The target is adenosylcobinamide kinase from Eubacteriales: MKFVTGGAWQGKKRWVLSAMEGIQSFADGRDSSYEEAESRQAVLAFHEYILRMVQEGREEDEIIGFTAGIIEKNPDVVIIMDEIGYGIVPQDAQERRYREAAGRTGQFLAARAEEVYRVVAGIGQRIK

The starting antibody Fv, with its heavy chain (HC) and light chain (LC) each numbered sequentially: VH: QITLKESGPTLVKPTQTLTLTCSFSGFSLSDAGVAVGWIRQPPGKALEWLALIANEDTKLHTTSLKTRLTISKDTSKNQVVLTMTNMDPVDTATYYCARRDVDKDSEDQLKEIWGQGTTVTVSS VL: ELVLTQPPSVSAAPGQKVTISCSGSSSKVNLKLLSWYQQLPGTAPKLLIYDASNRQSGIPDRFSGSKSGTSATLGITGLQTGDEADYYCGTWLYNPVELVFGGGTELTVL

Predicted starting complex, target first:
């Protein structure tokens, strides 16, 4: 699988569509079902799936299991995710759990990916 | 109405350090998806990209000049600064700064706006 | 060093169509990220096309871009005397990340 990361509003989707071949179907972590993430060629805003699962009270092992399941069902998936965890540590415990879960999921994705890209102002850098 | 303007010395002696300032208005480097870059053009020759700085302080430099270039920003003054060490007559060029902006994910468009350029001559 | 190759000059009559090619010298050149720039005499360059075929907002649709294999093409239809300019292609490299330009093409409208 391929992992594409970078800050919010860096143009990751546009970069993927331009730099990669054959991406015609997307799941969107903001509003797509969890099942859709397992069947689409690319997954936008994967950090939003993580946020939804944290808000539902799911444990980090469940979030990693979901992520691993996507890769197993679709080994060629492109997963697109914002970098989470920069700035001041939140006082809200749930937001701290989200930052931790997103960070660990991002590490998991980077370890499993064959290729990792970071996008800055629409410019993709290969980092793995 | 976005504008960028390059400023700095028009004449530099060989071995001196060049410092160029890009002053801009109508946007902030705090805006997501925004970057400011530097490009030069020797007289009668092709464009050469030099460096770029993005809103989260990511910096990119052309490989051939990386050890001579420093790029920095002052967001409160709406300025980007390029420093190039050890100037040589071959570095005589018009220097441009340019704003790169990547639109929101749903529209996903790229826009660029360039300054008018400033000519720097390197001569004894 | 990676080279983007453009013809040094092209010409066509007013109202006609012209194409300008940009060829990569190796498989290291990614033409999917290729941009086209117009530089009118005595002015700064202006972005016309990005990502091989996407027109920047405000650019007339008589300017178009395409790619095939190791070559990219800028097309200009309905040529005007105001289109006389130098045209540059440029692309982003992945590793190290940097922008490289072609040598430029001088368009003359006769």
């Amino acid at each position: 699988m391929k992992f594409v990361t970078g800050g919010a509003w860096q143009g990751k989707k546009r970069w993927v569509l331009s730099a990669m071949e054959g991406i015609q179907s997307f799941a969107d972590g903001r509003d797509s079902s969890y099942e859709e993430a397992e069947s689409r060629q690319a997954v936008l805003a994967f950090h939003e799936y993580i946020l939804r699962m944290v808000q539902e009270g799911r444990e980090e092992d469940e979030i990693i299991g979901f992520t691993a399941g996507i890769i197993e069902k679709n080994p060629d998936v492109v997963i697109i995710m914002d970098e989470i965890g920069y700035g001041i540590v939140p006082q809200d415990a749930q937001e701290r759990r989200y930052r931790e879960a997103a960070g660990r999921t991002g590490q998991f994705l980077a370890a499993r990916a064959e290729e990792v890209y970071r996008v800055v102002a629409g410019i993709g850098q290969r980092i793995k | 109405q976005i504008t960028l303007k390059e400023s700095g010395p028009t004449l530099v002696k060989p071995t001196q350090t060049l410092t160029l300032t890009c002053s801009f208005s109508g946007f902030s480097l705090s805006d997501a998806g925004v970057a400011v870059g530097w490009i030069r053009q020797p007289p009668g020759k092709a464009l050469e990209w030099l460096a770029l700085i993005a809103n989260e302080d990511t910096k990119l430099h052309t490989t051939s000049l990386k050890t001579r270039l420093t790029i920095s920003k002052d967001t409160s003054k709406n300025q980007v600064v390029l420093t190039m060490t050890n100037m040589d007559p071959v570095d005589t060029a018009t220097y441009y700064c340019a704003r790169r902006d990547v639109d929101k994910d749903s529209e996903d468009q790229l826009k660029e706006i360039w300054g008018q350029g400033t000519t720097v001559t390197v001569s004894s | 060093e990676l080279v983007l190759t453009q013809p040094p000059s092209v010409s066509a009559a007013p109202g006609q169509k012209v194409t300008i090619s940009c060829s990569g010298s190796s498989s290291k050149v990614n033409l999917k990220l290729l941009s086209w720039y117009q530089q009118l005499p005595g002015t700064a360059p202006k972005l016309l096309i990005y990502d091989a075929s996407n027109r920047q907002s405000g650019i007339p649709d008589r300017f178009s871009g395409s790619k095939s294999g190791t070559s990219a093409t800028l097309g200009i239809t309905g040529l005007q005397t105001g289109d006389e300019a130098d045209y540059y292609c440029g692309t982003w490299l992945y590793n190290p990340v940097e922008l490289v330009f072609g040598g430029g093409t001088e368009l003359t409208v006769l």

Every structure and binding outcome here is a prediction, with no experimental measurement behind it.

## Candidate 1: LC position 33

What happens to binding when we change LC leucine 33 to tyrosine? It likely goes down.

In CDR-L1, Leu33 only grazes target Trp15 and Ser18, both on a helix. Tyrosine's larger ring may be hard to fit there, but the variant cannot be placed reliably on the target, so crowding is only a guess. The starting design remains the parent sequence, the one on which the next edits are made.

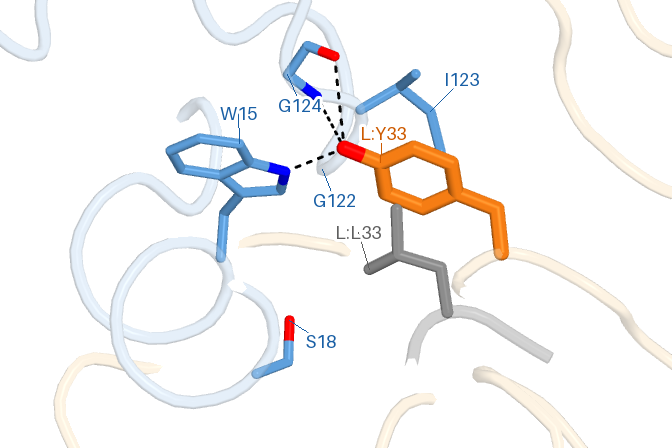
LC leucine 33 to tyrosine, with the old side chain in gray, the new one in orange, and target residues including Trp15 and Ser18 in blue. Here and below, any dashes link polar atoms that lie close in one sampled model; a bond that most other predictions lack is treated as absent in the text.

## Candidate 2: HC 100, 104 and 105, LC 32

Is combining HC arginine 100 to glutamine, HC lysine 104 to glycine, HC aspartate 105 to glutamate and LC lysine 32 to arginine likely to strengthen binding? No, it is predicted to weaken it sharply.

In the parent sequence, HC Arg100 hydrogen-bonds to the backbone of target Ala121, HC Lys104 lies against target Trp9, and LC Lys32 forms a salt bridge with target Glu21. HC Asp105 has no lasting contact. Shortening the arginine and removing the HC lysine's side chain could loosen CDR-H3, but there is no dependable model to confirm it. The edits are dropped.

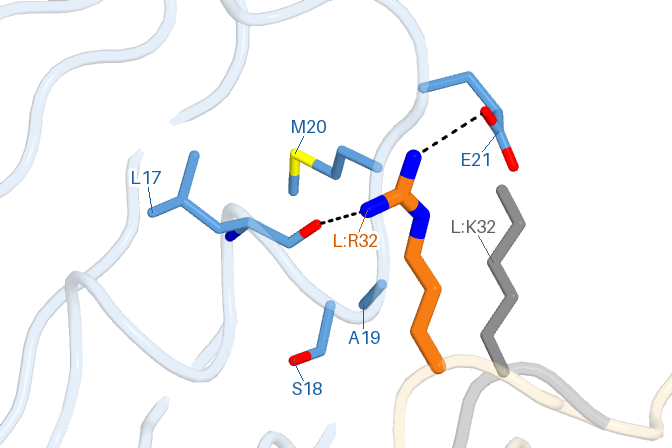
LC lysine 32 to arginine, beside target Leu17 through Glu21.

## Candidate 3: HC 56, 100 and 102, LC 92

Can a variant with HC glutamate 56 to tyrosine, HC arginine 100 to tryptophan, HC valine 102 to tyrosine and LC tryptophan 92 to valine out-bind the parent sequence? No, it is predicted to fall far short.

HC Glu56 pairs with target Arg118, a salt bridge that tyrosine cannot make. The other three residues gather around the target's Ala121 and Ile123. Adding two large rings there while removing another plausibly spoils the fit, although the new arrangement is too uncertain to read. The parent sequence stands.

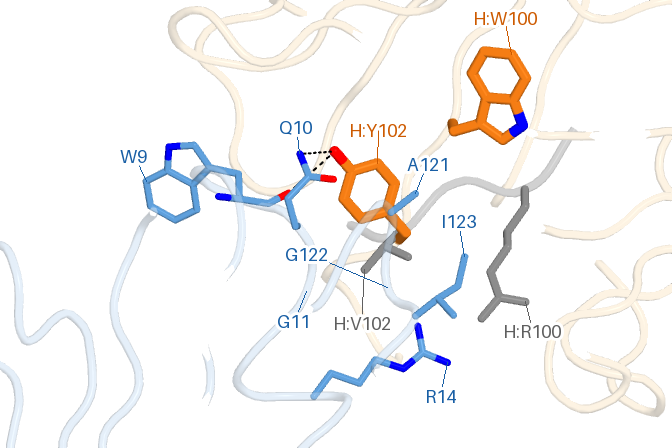
HC valine 102 to tyrosine and arginine 100 to tryptophan, with target residues including Arg14, Ala121 and Ile123.

## Candidate 4: HC 33, 102 and 108, LC 32

What's the verdict on HC glycine 33 to valine, HC valine 102 to methionine, HC aspartate 108 to glutamate and LC lysine 32 to tyrosine? It is unfavorable, with much weaker binding predicted.

HC Gly33 shares a backbone hydrogen bond with target Trp9, while HC Val102 and Asp108 touch target Ala121 and Arg14, respectively. Every replacement is larger, and the tyrosine also removes the charge facing target Glu21. Bulk or charge could be responsible, but no trustworthy complex emerges to say which. Nothing is kept.

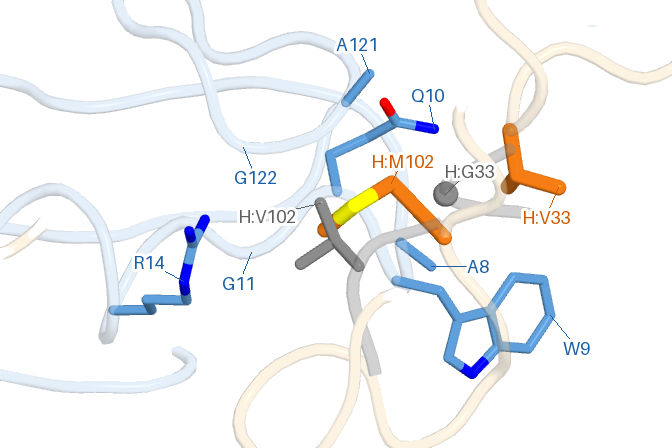
HC valine 102 to methionine and glycine 33 to valine, near target Trp9, Gln10 and Ala121.

## Candidate 5: HC position 32

Can I order HC alanine 32 to valine without worrying about losing binding? Yes, as far as the prediction goes, binding should hold steady.

Either side chain at this CDR-H1 position rests against target Trp9. Valine offers more nonpolar surface, but neighboring HC Gly33 loses its backbone hydrogen bond to that tryptophan, so the effects may cancel. Alanine stays.

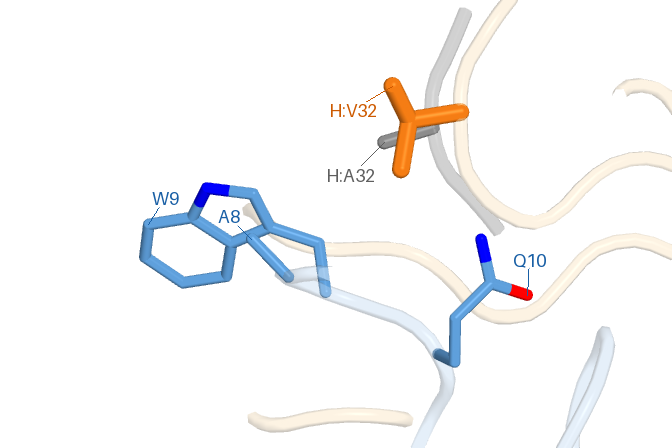
HC alanine 32 to valine, with target Ala8, Trp9 and Gln10.

## Candidate 6: HC position 60

What happens to binding with HC leucine 60 to phenylalanine? It is predicted to rise substantially.

Leu60 in CDR-H2 touches target Ile123, whereas phenylalanine lies against target Gln125 on the same strand. A broad, flat ring may cover this surface better than a branched chain.

Other contacts shift too. HC Arg100 gains a hydrogen bond to the backbone of target Gly122 and no longer sits close to the like charge of target Arg14. HC Glu107 gains a backbone hydrogen bond with that target arginine, and LC Tyr94 meets target Tyr117. These changes appear to outweigh a lost salt bridge between LC Asp51 and target Arg14. This candidate becomes the parent sequence.

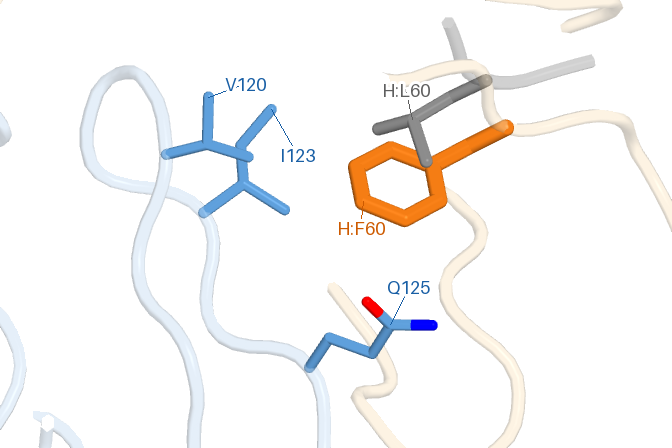
HC leucine 60 to phenylalanine, alongside target Val120, Ile123 and Gln125.

## Candidate 7: HC 60 and 104, LC 51 and 93

Are HC phenylalanine 60 to glutamine, HC lysine 104 to methionine, LC aspartate 51 to arginine and LC leucine 93 to serine likely to strengthen binding? No, together they are expected to weaken it greatly.

The set removes the ring against target Gln125 and reverses the charge of LC Asp51, which hydrogen-bonds to target Ser18. Both are reasonable suspects. It also alters the HC lysine on target Trp9 and the LC leucine that brushes target Gly124. With no reliable structure, the cause stays open, and the edits are set aside.

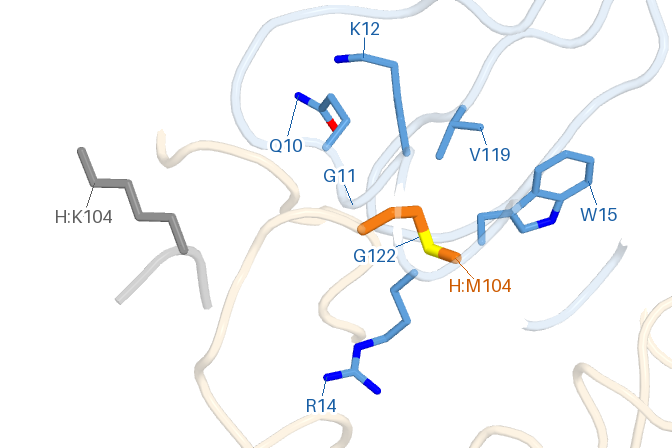
HC lysine 104 to methionine, overlaid on the parent sequence's pose, with target residues including Gln10, Gly11 and Arg14.

## Candidate 8: LC position 94

Can the LC tyrosine 94 to threonine variant out-bind the parent sequence? Yes, the prediction says it can.

Tyr94 in CDR-L3 contacts target Trp15, Tyr117 and Arg126. Threonine keeps the Tyr117 contact and a backbone hydrogen bond with Arg126, and trades the other packing for contact with target Gly124. A compact, beta-branched residue favors an extended backbone, which may suit pairing with this target strand. LC Thr94 joins HC Phe60 in the parent sequence.

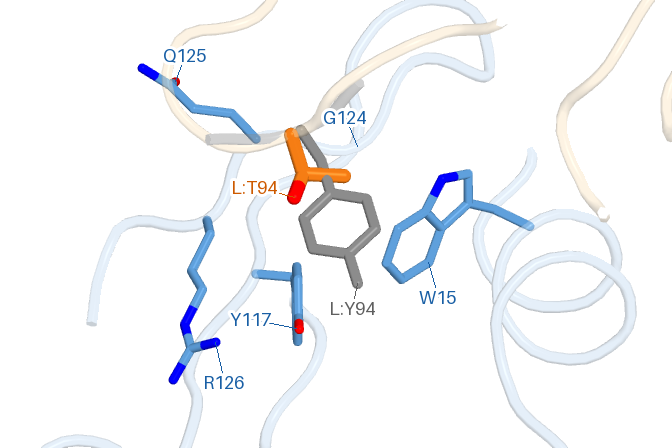
LC tyrosine 94 to threonine, with target Trp15, Tyr117 and Gly124 through Arg126.

## Candidate 9: HC 33 and 60, LC 30 and 94

What's the verdict on HC glycine 33 to threonine, HC phenylalanine 60 to isoleucine, LC asparagine 30 to methionine and LC threonine 94 to serine? Predicted binding is far weaker.

HC Ile60 makes no stable contact, LC Met30 gives up asparagine's hydrogen bond to the backbone of target Ala19, and HC Arg100 loses its bond to target Gly122. HC Thr33 does touch target Trp9, and LC Ser94 adds a hydrogen bond to target Gly124, but these apparently cannot compensate. The parent sequence is unchanged.

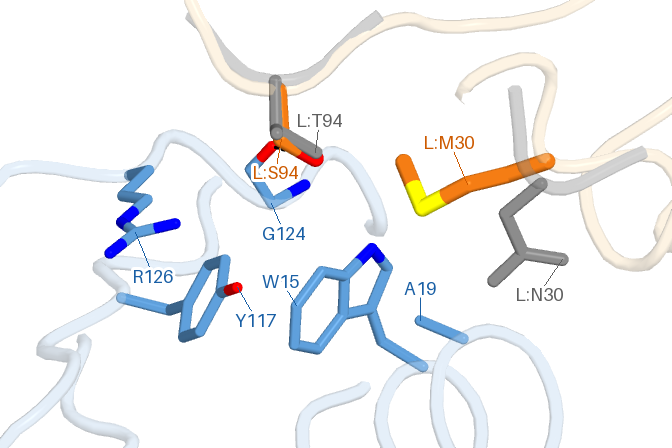
LC threonine 94 to serine and asparagine 30 to methionine, with target residues including Ala19, Gly124 and Arg126.

## Candidate 10: HC 101 and 104, LC 33 and 94

Can I order HC aspartate 101 to valine, HC lysine 104 to glutamate, LC leucine 33 to isoleucine and LC threonine 94 to valine without losing binding? Yes, binding is expected to stay about level.

LC Ile33 preserves leucine's packing on target Ser18 and Ala19. LC Val94, shaped much like threonine, keeps its contacts and adds packing on target Arg126, suggesting that the hydroxyl is dispensable. HC position 101 stays off the target, HC Glu104 only skims target Trp9, and HC Asp108 loses packing on target Gly11 and a backbone hydrogen bond with target Arg14. Gains may be masking losses, and none of the edits is carried forward.

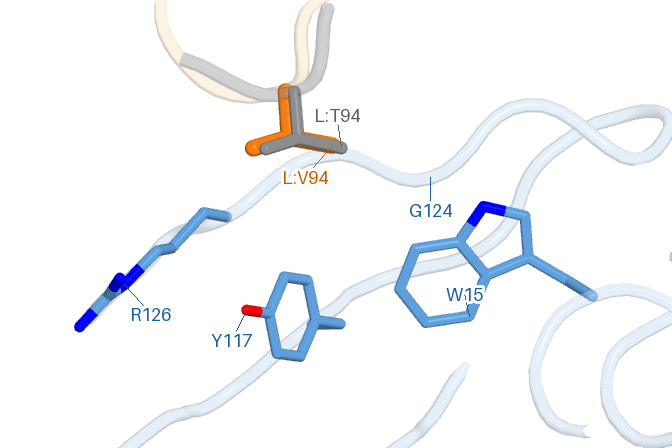
LC threonine 94 to valine, among target Trp15, Tyr117, Gly124 and Arg126.

## Candidate 11: HC 60 and 104, LC 33 and 93

What happens with HC phenylalanine 60 to valine, HC lysine 104 to tyrosine, LC leucine 33 to glycine and LC leucine 93 to lysine? Computed binding drops steeply.

HC Val60 loses the contact with target Gln125, and LC Gly33 has no side chain to lay against the target helix. CDR-L1 picks up hydrogen bonds to the backbone of target Leu17 and Ser18, but LC Asp51 loses its bond to that serine. HC Tyr104 and LC Lys93 keep their predecessors' contacts. Lost packing is a plausible cause, and the set is discarded.

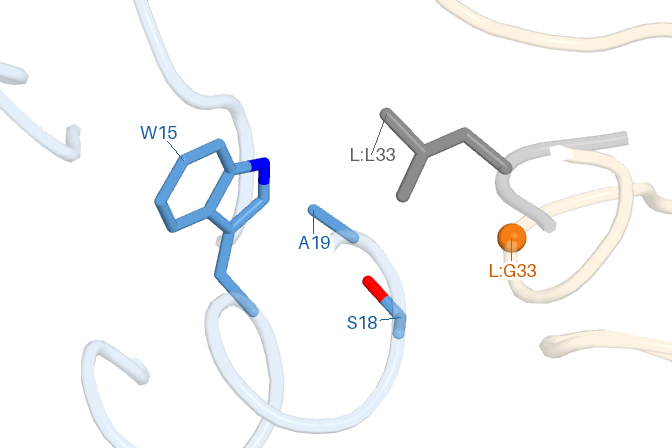
LC leucine 33 to glycine, facing target Trp15, Ser18 and Ala19.

## Candidate 12: LC position 95

Is LC asparagine 95 to aspartate likely to strengthen binding? No, it is predicted to be neutral.

A negative charge near target Arg126 looks attractive, but this CDR-L3 position makes only glancing contact before and after, and no salt bridge forms. The parent sequence keeps asparagine.

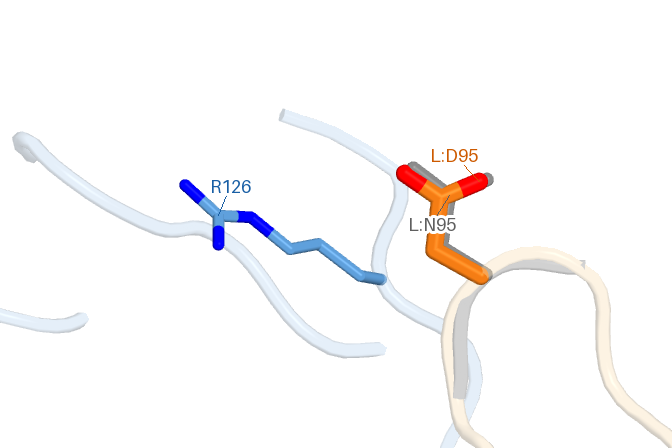
LC asparagine 95 to aspartate, near target Arg126.

## Candidate 13: HC 56, 101, 102 and 111

Can four HC edits, glutamate 56 to aspartate, aspartate 101 to asparagine, valine 102 to leucine and lysine 111 to aspartate, beat the parent sequence? Yes, modelled binding improves.

HC Val102 touches only target Ala121, while the longer leucine also reaches target Gln10 and Gly122, spanning two loops. HC Asp56 retains the salt bridge to target Arg118, and HC positions 101 and 111 have no persistent contact either way. Elsewhere, HC Gly33 gains a backbone hydrogen bond with target Gln10 and HC Ala54 meets target Val120, though HC Asp108 stops packing against target Arg14.

Leucine's reach is an appealing explanation, but it is not tested alone. All four edits enter the parent sequence.

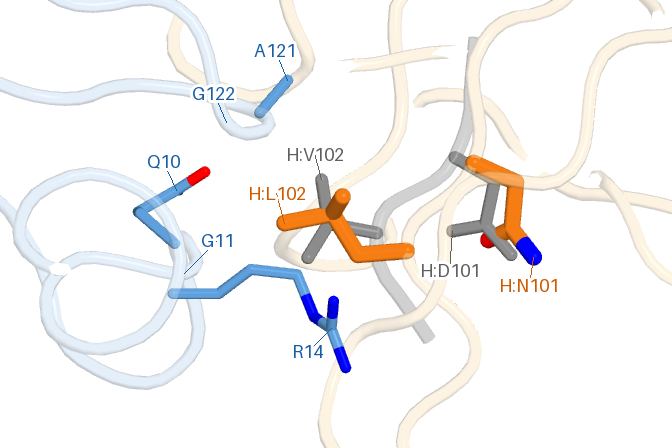
HC valine 102 to leucine and aspartate 101 to asparagine, with target residues including Gln10, Ala121 and Gly122.

## Candidate 14: LC position 54

What's the verdict on LC asparagine 54 to serine? No real change in binding is predicted.

Both small polar residues sit at the fringe of the interface in CDR-L2, scarcely reaching target Arg14. That arginine gains a hydrogen bond with LC Tyr50 and loses a backbone one with HC Asp108, perhaps an even trade. The edit is not kept.

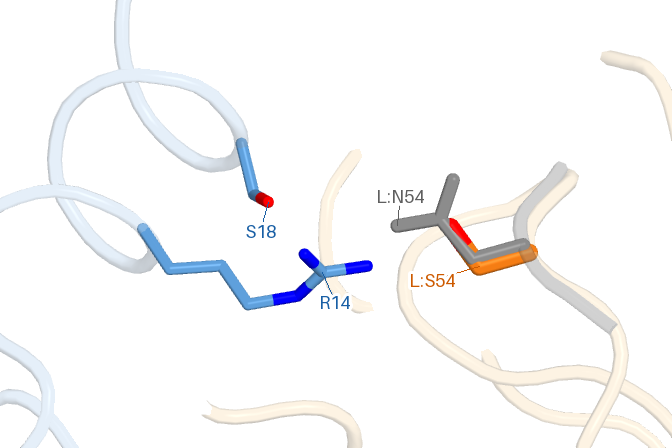
LC asparagine 54 to serine, with target Arg14 and Ser18.

## Candidate 15: HC 104, 107 and 109, LC 33

Can I order HC lysine 104 to glutamate, HC glutamate 107 to aspartate, HC glutamine 109 to serine and LC leucine 33 to isoleucine without worry? No, binding is expected to drop.

The three HC positions keep their contacts with target Trp9 or Arg14. LC Ile33 holds target Ser18 but loses Ala19, and HC Arg100 loses its hydrogen bond to target Gly122. In return, target Arg14 regains packing with HC Asp108 and a salt bridge with LC Asp51. Since HC Glu104 and LC Ile33 also appear in the neutral candidate 10, the contacts point to no single cause. The parent sequence stays.

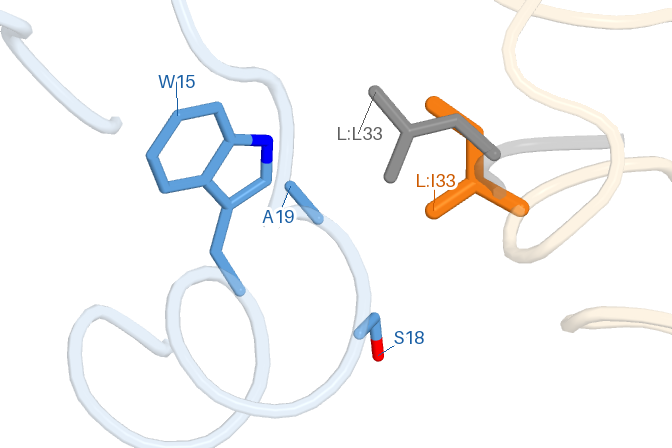
LC leucine 33 to isoleucine, beside target Trp15, Ser18 and Ala19.

## What this target wants

The best design overall is candidate 13, predicted to bind far better than the start: VH: QITLKESGPTLVKPTQTLTLTCSFSGFSLSDAGVAVGWIRQPPGKALEWLALIANDDTKFHTTSLKTRLTISKDTSKNQVVLTMTNMDPVDTATYYCARRNLDKDSEDQLDEIWGQGTTVTVSS VL: ELVLTQPPSVSAAPGQKVTISCSGSSSKVNLKLLSWYQQLPGTAPKLLIYDASNRQSGIPDRFSGSKSGTSATLGITGLQTGDEADYYCGTWLTNPVELVFGGGTELTVL

It carries HC Asp56, Phe60, Asn101, Leu102 and Asp111, along with LC Thr94.

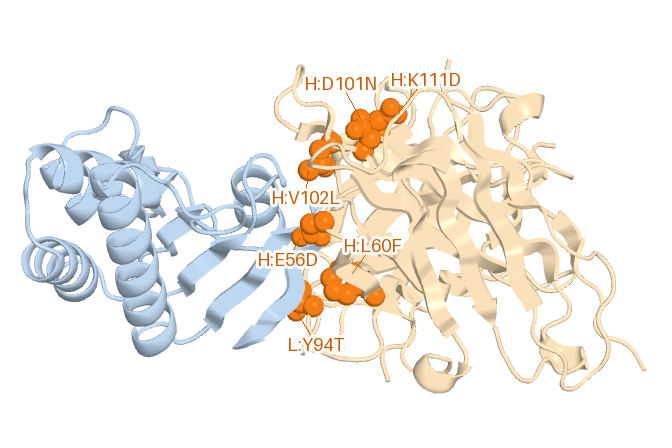
The final complex, with the target in pale blue, the binder in pale orange, and side chains that differ from the start as orange spheres.

The predictions favor a binder that closely follows the target from Arg118 to Arg126. The clearest preferences, each backed by a single edit, are phenylalanine at HC 60, against target Val120 and Gln125, and compact threonine at LC 94, whose backbone pairs with target Arg126. Leucine at HC 102 also looks useful, though its evidence comes from a group of edits.

Around these, the modelled interface rests on an acidic HC 56 for target Arg118, HC Arg100 for the backbone of target Ala121 and Gly122, and nonpolar HC Leu52 and LC Trp92 for target Ile123. Along the target helix and just beyond it, the favored design has a medium aliphatic side chain at LC 33, LC Asp51 for target Ser18 and LC Lys32 for target Glu21.

The predictions argue against tyrosine at LC 33. Every candidate that replaces HC Phe60, Arg100 or Gly33, or LC Lys32, also fares much worse, although always with other edits present. Modest swaps at HC 32, LC 54 and LC 95 are tolerated but offer no predicted gain.